# Recognizing a strand edge on a DUF1854 protein

The target is a bacterial protein containing DUF1854, a domain of unknown function. Its binding site combines an exposed β-strand, a stretch near the N-terminus and a neighbouring patch of nonpolar and charged side chains. The binder is a 65-residue miniprotein.

Target sequence: MTYSPLPSPISASWYRSCEVASLHYESNAVIVDLVDDDGRKWRLRFTDIQACKVTAEECAVDIIDQLPQAAGIFVTEGSDWLKALGKGQIPFLDKSKHFVVPSYDEVVEVVAWNLEVELLDRVDELNDRRGTPADGVEVG

Starting binder: SLVYTLKVIFVPKGESVDQAIENAIEEYFNEGYVVEKETILVIEDEDGNHTVYFFRISIPDYLRR

Predicted structure:
């Protein structure tokens, strides 16, 4: 099993530099809000979920030690977890990917068909709210 | 808001990876999306097949005219 960094816009300066701000499971989706190394907030929306797990960093040393470089999101090749989910018994699992999101305190792993990454940073909106260079907030 | 959607292409052994990438970029552009070439991940499996991962972004309406 190998880990490859997805070419996402998330900034990571070292293997665990991102922070999970929240994780939410809802019907057929896992939503991870992530703060990157530049302080930007990202929403990772995994949909068509087959499995999800969260492992404390100190219990996920094997994964962390195998990461080839710093990145916000990894995809796996030769995933044992995917194989264990009964890939040959459910043909639509051929679309499934095993994603890995390393962070400072935990490793989030998701098996899903789809991933969207959304920038939640509202810096321009905050500046517009106040109309000044100071740290003002204006409801627009 | 700015949304990056992951796309995955399977390229069977013996088929051109470069051609598959170019075809996908053209198809998505015609559908109103942009793919940045420098942000494409290509992985070869044990059987010589390739899987291509990339993100696409919606083209703003003012750039489509």
């Amino acid at each position: 099993m190998t880990y490859s960094p997805l070419p996402s816009p998330i900034s990571a300066s070292w293997y665990r530099s991102c922070e999970v701000a929240s994780l939410h499971y809802e019907s057929n989706a896992v939503i991870v809000d992530l703060v990157d190394d530049d302080g930007r907030k990202w929403r990772l929306r995994f949909t068509d979920i087959q499995a999800c797990k969260v492992t404390a960093e100190e219990c996920a040393v094997d994964i962390i030690d195998q990461l080839p470089q710093a990145a916000g999101i990894f995809v796996t090749e030769g995933s044992d977890w995917l194989k264990a989910l009964g890939k040959g018994q459910i043909p639509f699992l051929d679309k499934s990917k095993h994603f890995v999101v390393p962070s400072y305190d935990e490793v989030v792993e998701v098996v899903a068909w789809n991933l969207e990454v959304e920038l939640l940073d509202r810096v321009d909106e905050l500046n517009d709210r106040r109309g000044t260079p100071a740290d003002g907030v204006e409801v627009g | 808001s700015l949304v990056y959607t992951l796309k995955v292409i399977f390229v069977p052994k013996g088929e051109s990876v470069d051609q598959a990438i170019e075809n996908a970029i053209e198809e998505y552009f015609n559908e109103g999306y942009v793919v940045e070439k420098e942000t494409i991940l290509v992985i070869e499996d044990e059987d010589g097949n390739h899987t291509v991962y990339f993100f696409r972004i919606s083209i703003p309406d003012y750039l489509r005219r």

All structures here are computed rather than measured, as is every verdict on whether binding rises, falls or holds steady.

The binder's first strand pairs with the target strand running from Leu115 to Leu119, while its second and third strands face target Ser4 to Ser8, Val75, Glu77 and Lys97. Every mutation is in the binder. Each mutant is built from and compared with the working design, the best so far, and replaces it only if predicted to be better.

## The central patch and its rim

Leu6Phe with Phe55Tyr is likely to be highly detrimental to binding. In the starting design, binder Leu6 rests against target Leu6, Phe99 and Leu115, and binder Phe55 covers target Leu6, Pro7, Ser8, Leu115 and Val117. The mutant cannot be placed reliably. Extra bulk or a hydroxyl may disturb this largely nonpolar cluster, but the two effects cannot be separated.

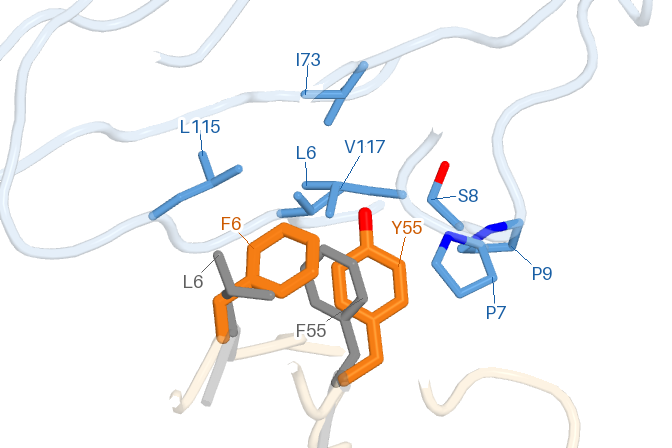
Leu6Phe and Phe55Tyr near target Leu6, Pro7, Leu115 and Val117, with old side chains gray, new ones orange and target residues blue. Here and below, any dashes link polar atoms that lie close in one sampled model; the text goes by what most predictions agree on, which may be fewer bonds.

For Thr39Gln with Arg56Ile, the predicted change in binding is an increase, and the pair enters the working design. Gln39 only grazes target Pro7, where threonine sat snugly, and binder Leu41 now reaches that proline. Position 56 makes no lasting target contact either way, so the contacts say little about the gain.

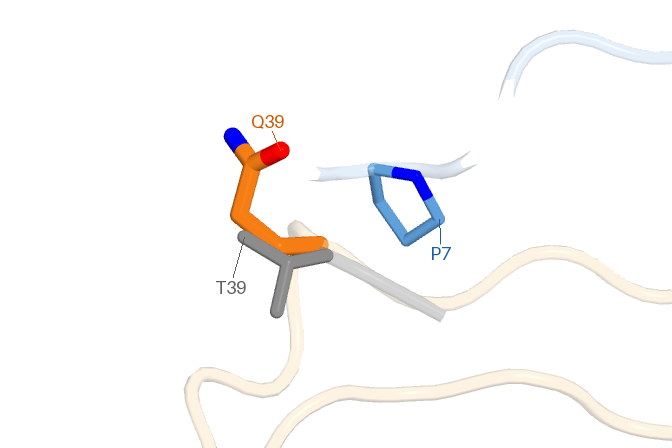
Thr39Gln beside target Pro7.

Following Ile43Val and Thr51Asn, the binder is expected to bind more tightly, and both are kept. The smaller Val43 gives up target Ser4 but stays against Glu77. Asn51 hydrogen-bonds to target Lys97, which threonine hardly reached, and this plausibly helps. Meanwhile, binder Tyr53 loses its hydrogen bond to target Glu77, binder Leu41 leaves Pro7, and binder Asp45 settles against Glu77 despite their like charges.

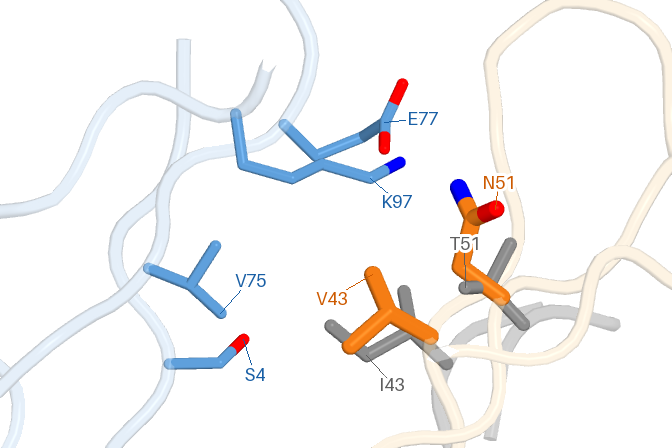
Ile43Val and Thr51Asn with target Ser4, Val75, Glu77 and Lys97.

## The paired strand and its neighbours

The Tyr4Leu, Tyr53Phe mutant may well bind about as tightly as the working design, and is not adopted. Leu4 retains the backbone hydrogen bond to target Val117 and the contacts with Pro9 and Val117, but falls short of Trp42. Phe53 meets target Leu6, Val75 and Lys97 just as tyrosine does. Other hydrophobic side chains thus seem acceptable here.

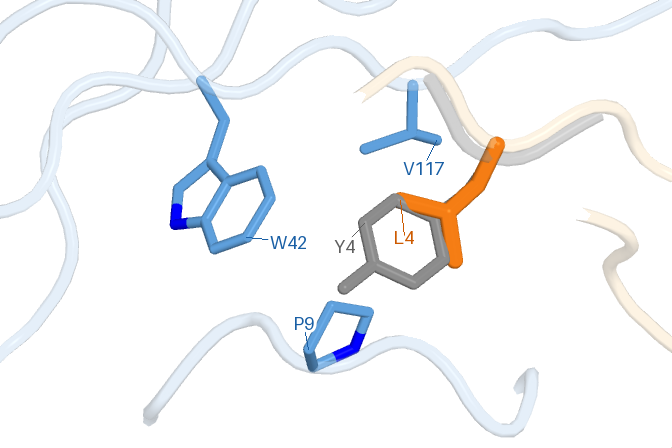
Tyr4Leu with target Pro9, Trp42 and Val117.

Swapped into the working design, Leu6Pro and Ser16Asp severely impair predicted binding, leaving no trustworthy model of the complex. Binder Ser16 has no regular target contact, so suspicion falls on position 6. Proline lacks an amide hydrogen and fits poorly in a strand, which probably disrupts the backbone pairing with target Leu115.

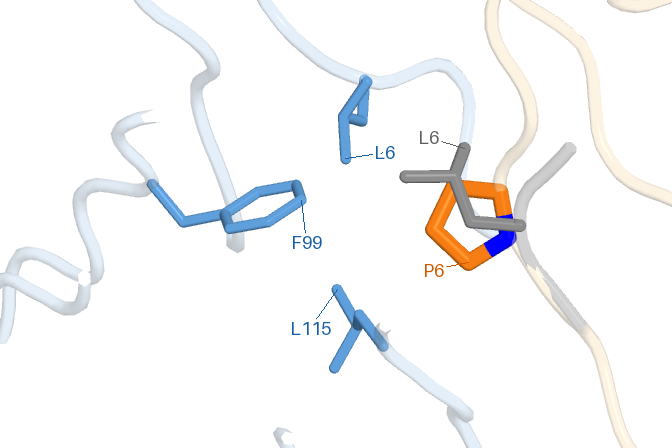
Leu6Pro with target Leu6, Phe99 and Leu115.

Computed affinity after Leu6Gln and Leu41Ala stands far below that of the working design. Gln6 still pairs with and touches target Leu115, but loses Leu6 and Phe99. Ala41 trades target Ser4 and Leu6 for Pro7. New hydrogen bonds from binder Asn51 and Tyr53 to target Glu77 apparently cannot offset the lost nonpolar packing.

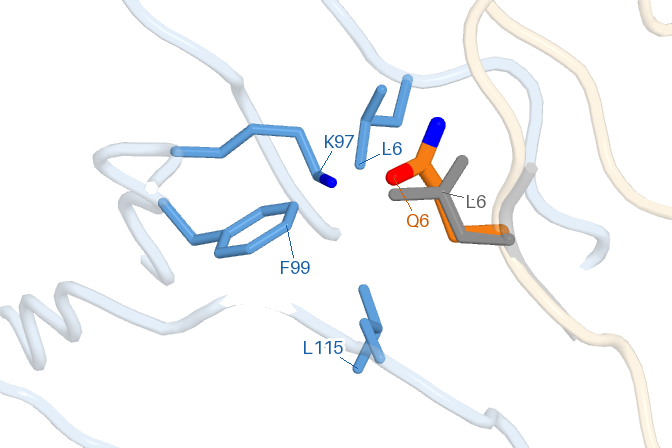
Leu6Gln with target Leu6, Lys97, Phe99 and Leu115.

Leu2Phe with Val3Ala is likely to be detrimental to binding. Phe2 merely brushes the target strand and lacks leucine's backbone hydrogen bond to Leu119. Ala3 keeps target Glu116 but loses Glu118, and binder Thr5 slips off Glu116. The end of the strand pair appears to fray.

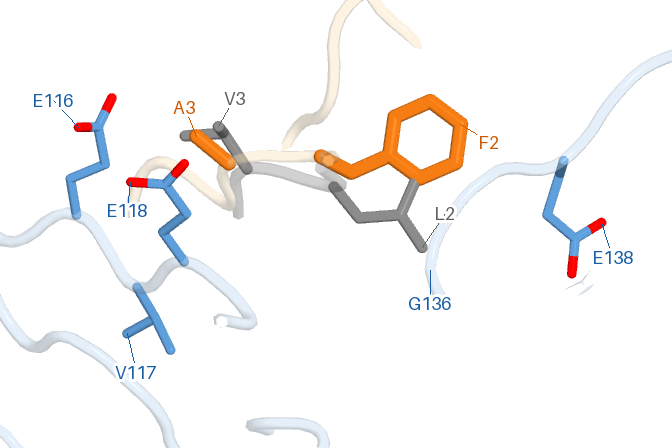
Leu2Phe and Val3Ala beside target Glu116, Val117 and Glu118.

Tyr4Glu brings a large decrease in predicted binding. The backbone hydrogen bond to target Val117 survives, but side-chain packing on Pro9, Trp42 and Val117 disappears, as does the bond between binder Leu2 and target Leu119. Since leucine is tolerated in an earlier double mutant, the likely problem is a carboxylate on a nonpolar surface.

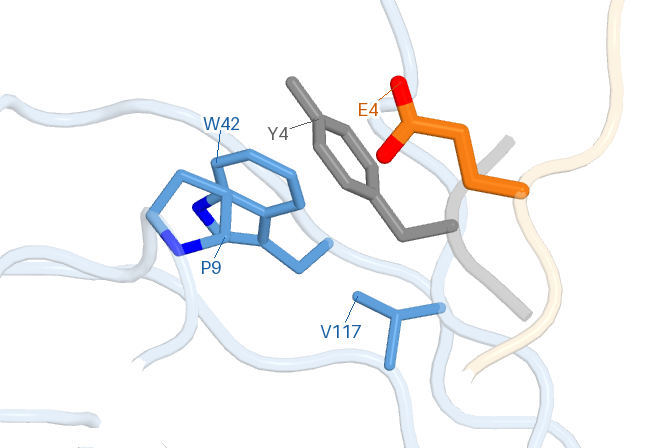
Tyr4Glu with target Pro9, Trp42 and Val117.

Following Leu6Val, the binder is expected to bind far less tightly. Valine keeps the backbone bond and packing with target Leu115 but no longer reaches Leu6 or Phe99. Binder Tyr4, Thr5 and Phe55 also lose contacts. This single mutation suggests that hydrophobic character is not enough, and that the position needs leucine's length and shape.

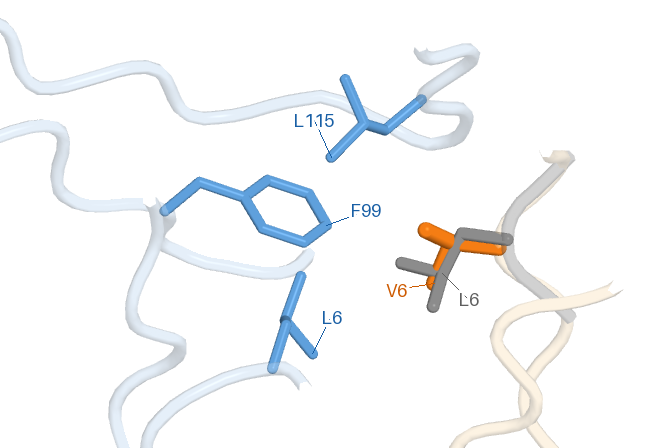
Leu6Val with target Leu6, Phe99 and Leu115.

The Leu6Phe, Tyr53Ile mutant may well bind far less tightly than the working design, and its position on the target is uncertain. Both original side chains touch target Leu6. A second large loss involving Phe6 hints that its ring does not fit, although removing the ring at position 53 could also contribute.

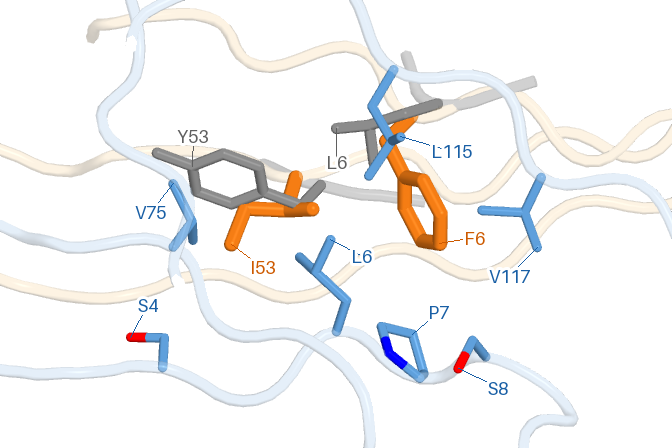
Leu6Phe and Tyr53Ile near target Leu6, Val75, Leu115 and Val117.

## The charged flank and outlying positions

Swapped into the working design, Asp45Asn and Asn51Thr impair predicted binding. Asn45 removes a like-charge pairing with target Glu77 but also most of the contact, while Thr51 gives up the hydrogen bond to target Lys97. These losses seem to outweigh any electrostatic relief.

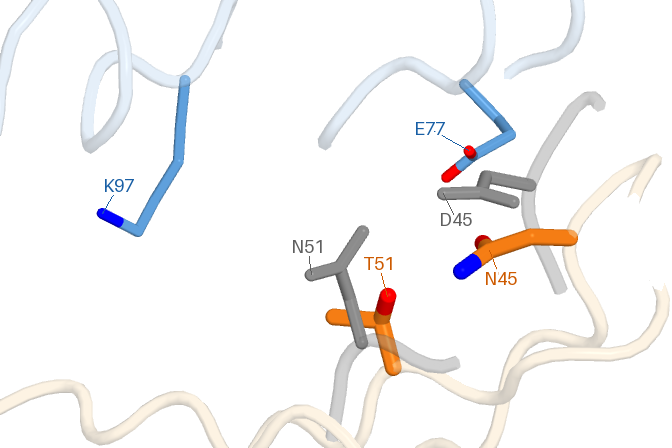
Asp45Asn and Asn51Thr with target Glu77 and Lys97.

Computed affinity after Pro60Glu stands above that of the working design, and the mutation is retained. Position 60 lies in a binder helix and has no persistent target contact before or after. Elsewhere, binder Leu2 gains packing on target Leu119 and binder Tyr4 loses it on Val117. The effect is presumably indirect, perhaps through the binder's own fold.

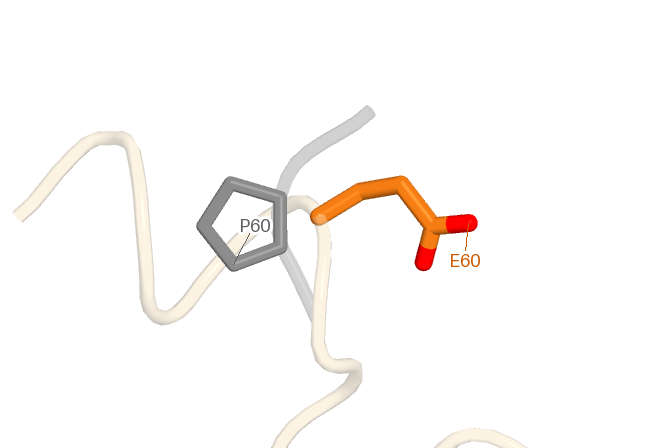
Pro60Glu, with no target residue near enough to be drawn.

## The third strand

Tyr53Phe with Phe54His is likely to be detrimental to binding. In the current working design, binder Tyr53 hydrogen-bonds to target Lys97; phenylalanine keeps the packing but not that bond. His54 loses a faint contact with target Pro7. Tyr53Phe was tolerated alongside Tyr4Leu when the bond was absent, so either its loss or the histidine could be responsible.

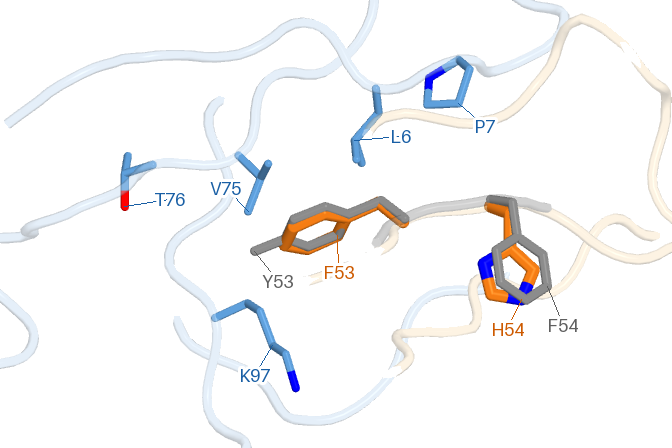
Tyr53Phe and Phe54His with target Leu6, Pro7, Val75 and Lys97.

For Phe55Ala, the predicted change in binding is a steep decrease. The ring spans target Leu6, Pro7, Ser8 and Val117, whereas alanine touches only Pro7. Binder Tyr53 also loses its bond to target Lys97. A large side chain seems necessary to bridge the target's N-terminal stretch and its paired strand.

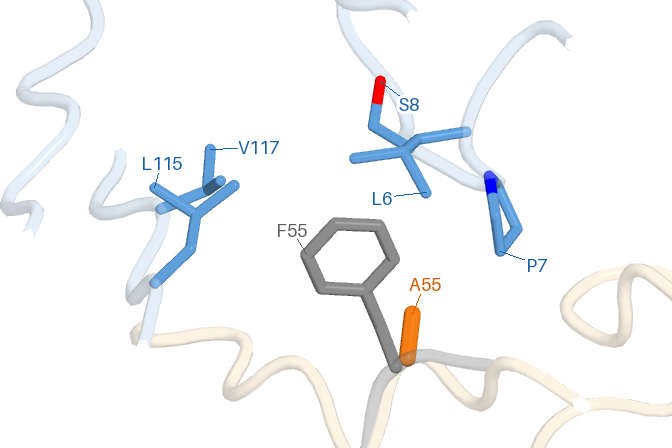
Phe55Ala with target Leu6, Pro7, Ser8, Leu115 and Val117.

## Around the interface

Following Leu2Glu, the binder is expected to bind about as tightly as the working design, which stays unchanged. Glu2 preserves both the backbone bond and the packing with target Leu119, and adds a salt bridge to target Arg122. Another forms between binder Glu46 and target Lys83. Such peripheral ion pairs may gain little because water competes for them.

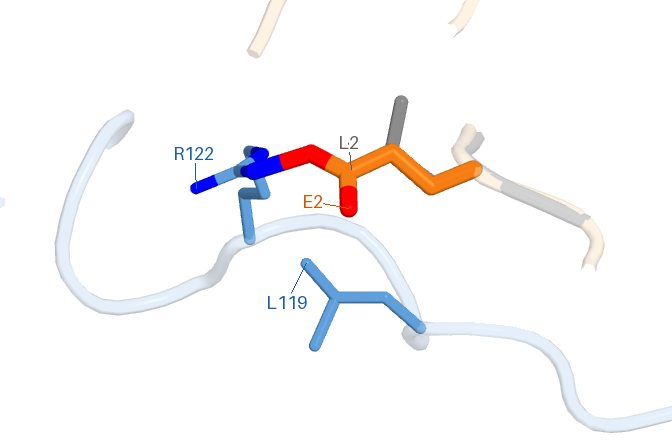
Leu2Glu with target Leu119 and Arg122.

The Glu44Leu, Phe55Lys mutant may well bind far less tightly than the working design, and no dependable binding mode emerges. Binder Glu44 only skims target Glu77. The likelier cause is Lys55, which substitutes a flexible, charged chain for the ring covering target Leu6, Pro7 and Val117.

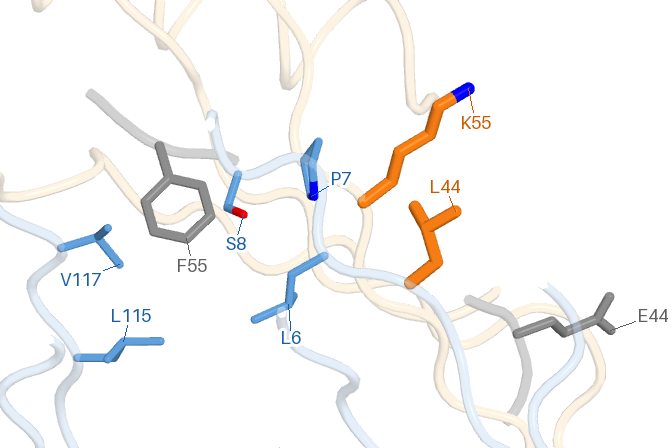
Glu44Leu and Phe55Lys, laid onto the earlier design's pose, near target Leu6, Pro7, Ser8, Leu115 and Val117.

Swapped into the working design, Val8Ile leaves predicted binding essentially unaltered, and is not kept. The added carbon turns a glancing contact with target Lys97 into proper packing, but covering a flexible lysine probably offers little.

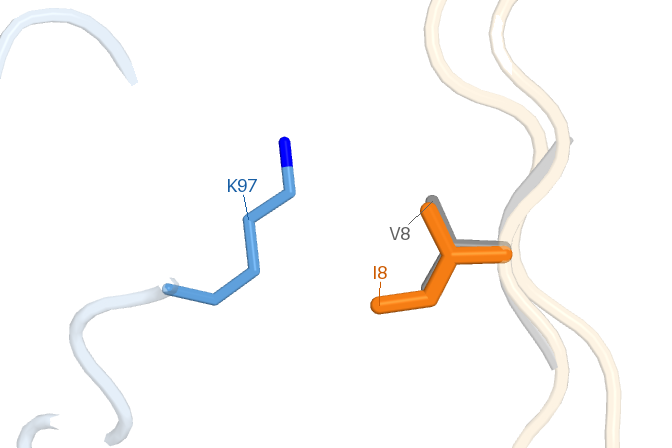
Val8Ile beside target Lys97.

## The assembled interface

The best design overall carries Thr39Gln, Ile43Val, Thr51Asn, Arg56Ile and Pro60Glu. It is predicted to bind far better than the starting design, with a confidently modelled interface.

Final binder: SLVYTLKVIFVPKGESVDQAIENAIEEYFNEGYVVEKEQILVVEDEDGNHNVYFFIISIEDYLRR

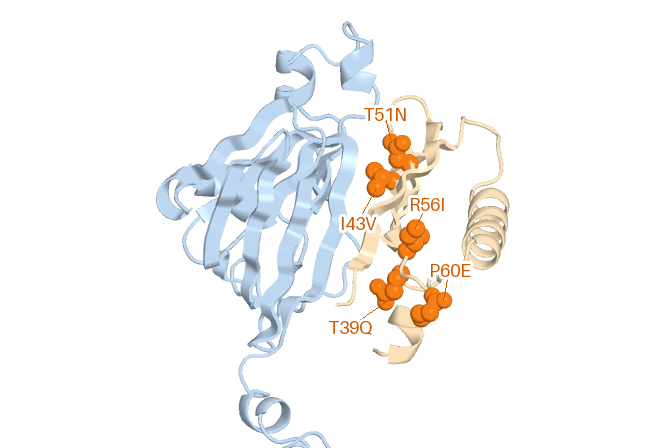
The final complex, with the target pale blue, the binder pale orange and side chains that differ from the start shown as orange spheres.

The predictions favor a binder strand whose positions 2, 4 and 6 pair through the backbone with target Leu119, Val117 and Leu115. Position 6 is best served by leucine, reaching target Leu6 and Phe99, and position 4 by a sizeable hydrophobic side chain against target Pro9. Position 55 favors phenylalanine across the target's N-terminal stretch and Val117, while an aromatic ring at 53 covers target Leu6, Val75 and Lys97.

On the flank, a hydrogen bond to target Lys97 appears useful, supplied by binder Asn51 in an earlier model and Tyr53 in the final one. Position 2 accepts leucine or glutamate, and binder position 60 favors glutamate over proline.

The predictions argue against shortening Leu6 or Phe55, placing a charge at position 4, or loosening the strand pair. Less directly, they also disfavor bulky, polar or proline residues at 6 and lysine at 55. Extra salt bridges and packing at the edges bring no clear predicted gain.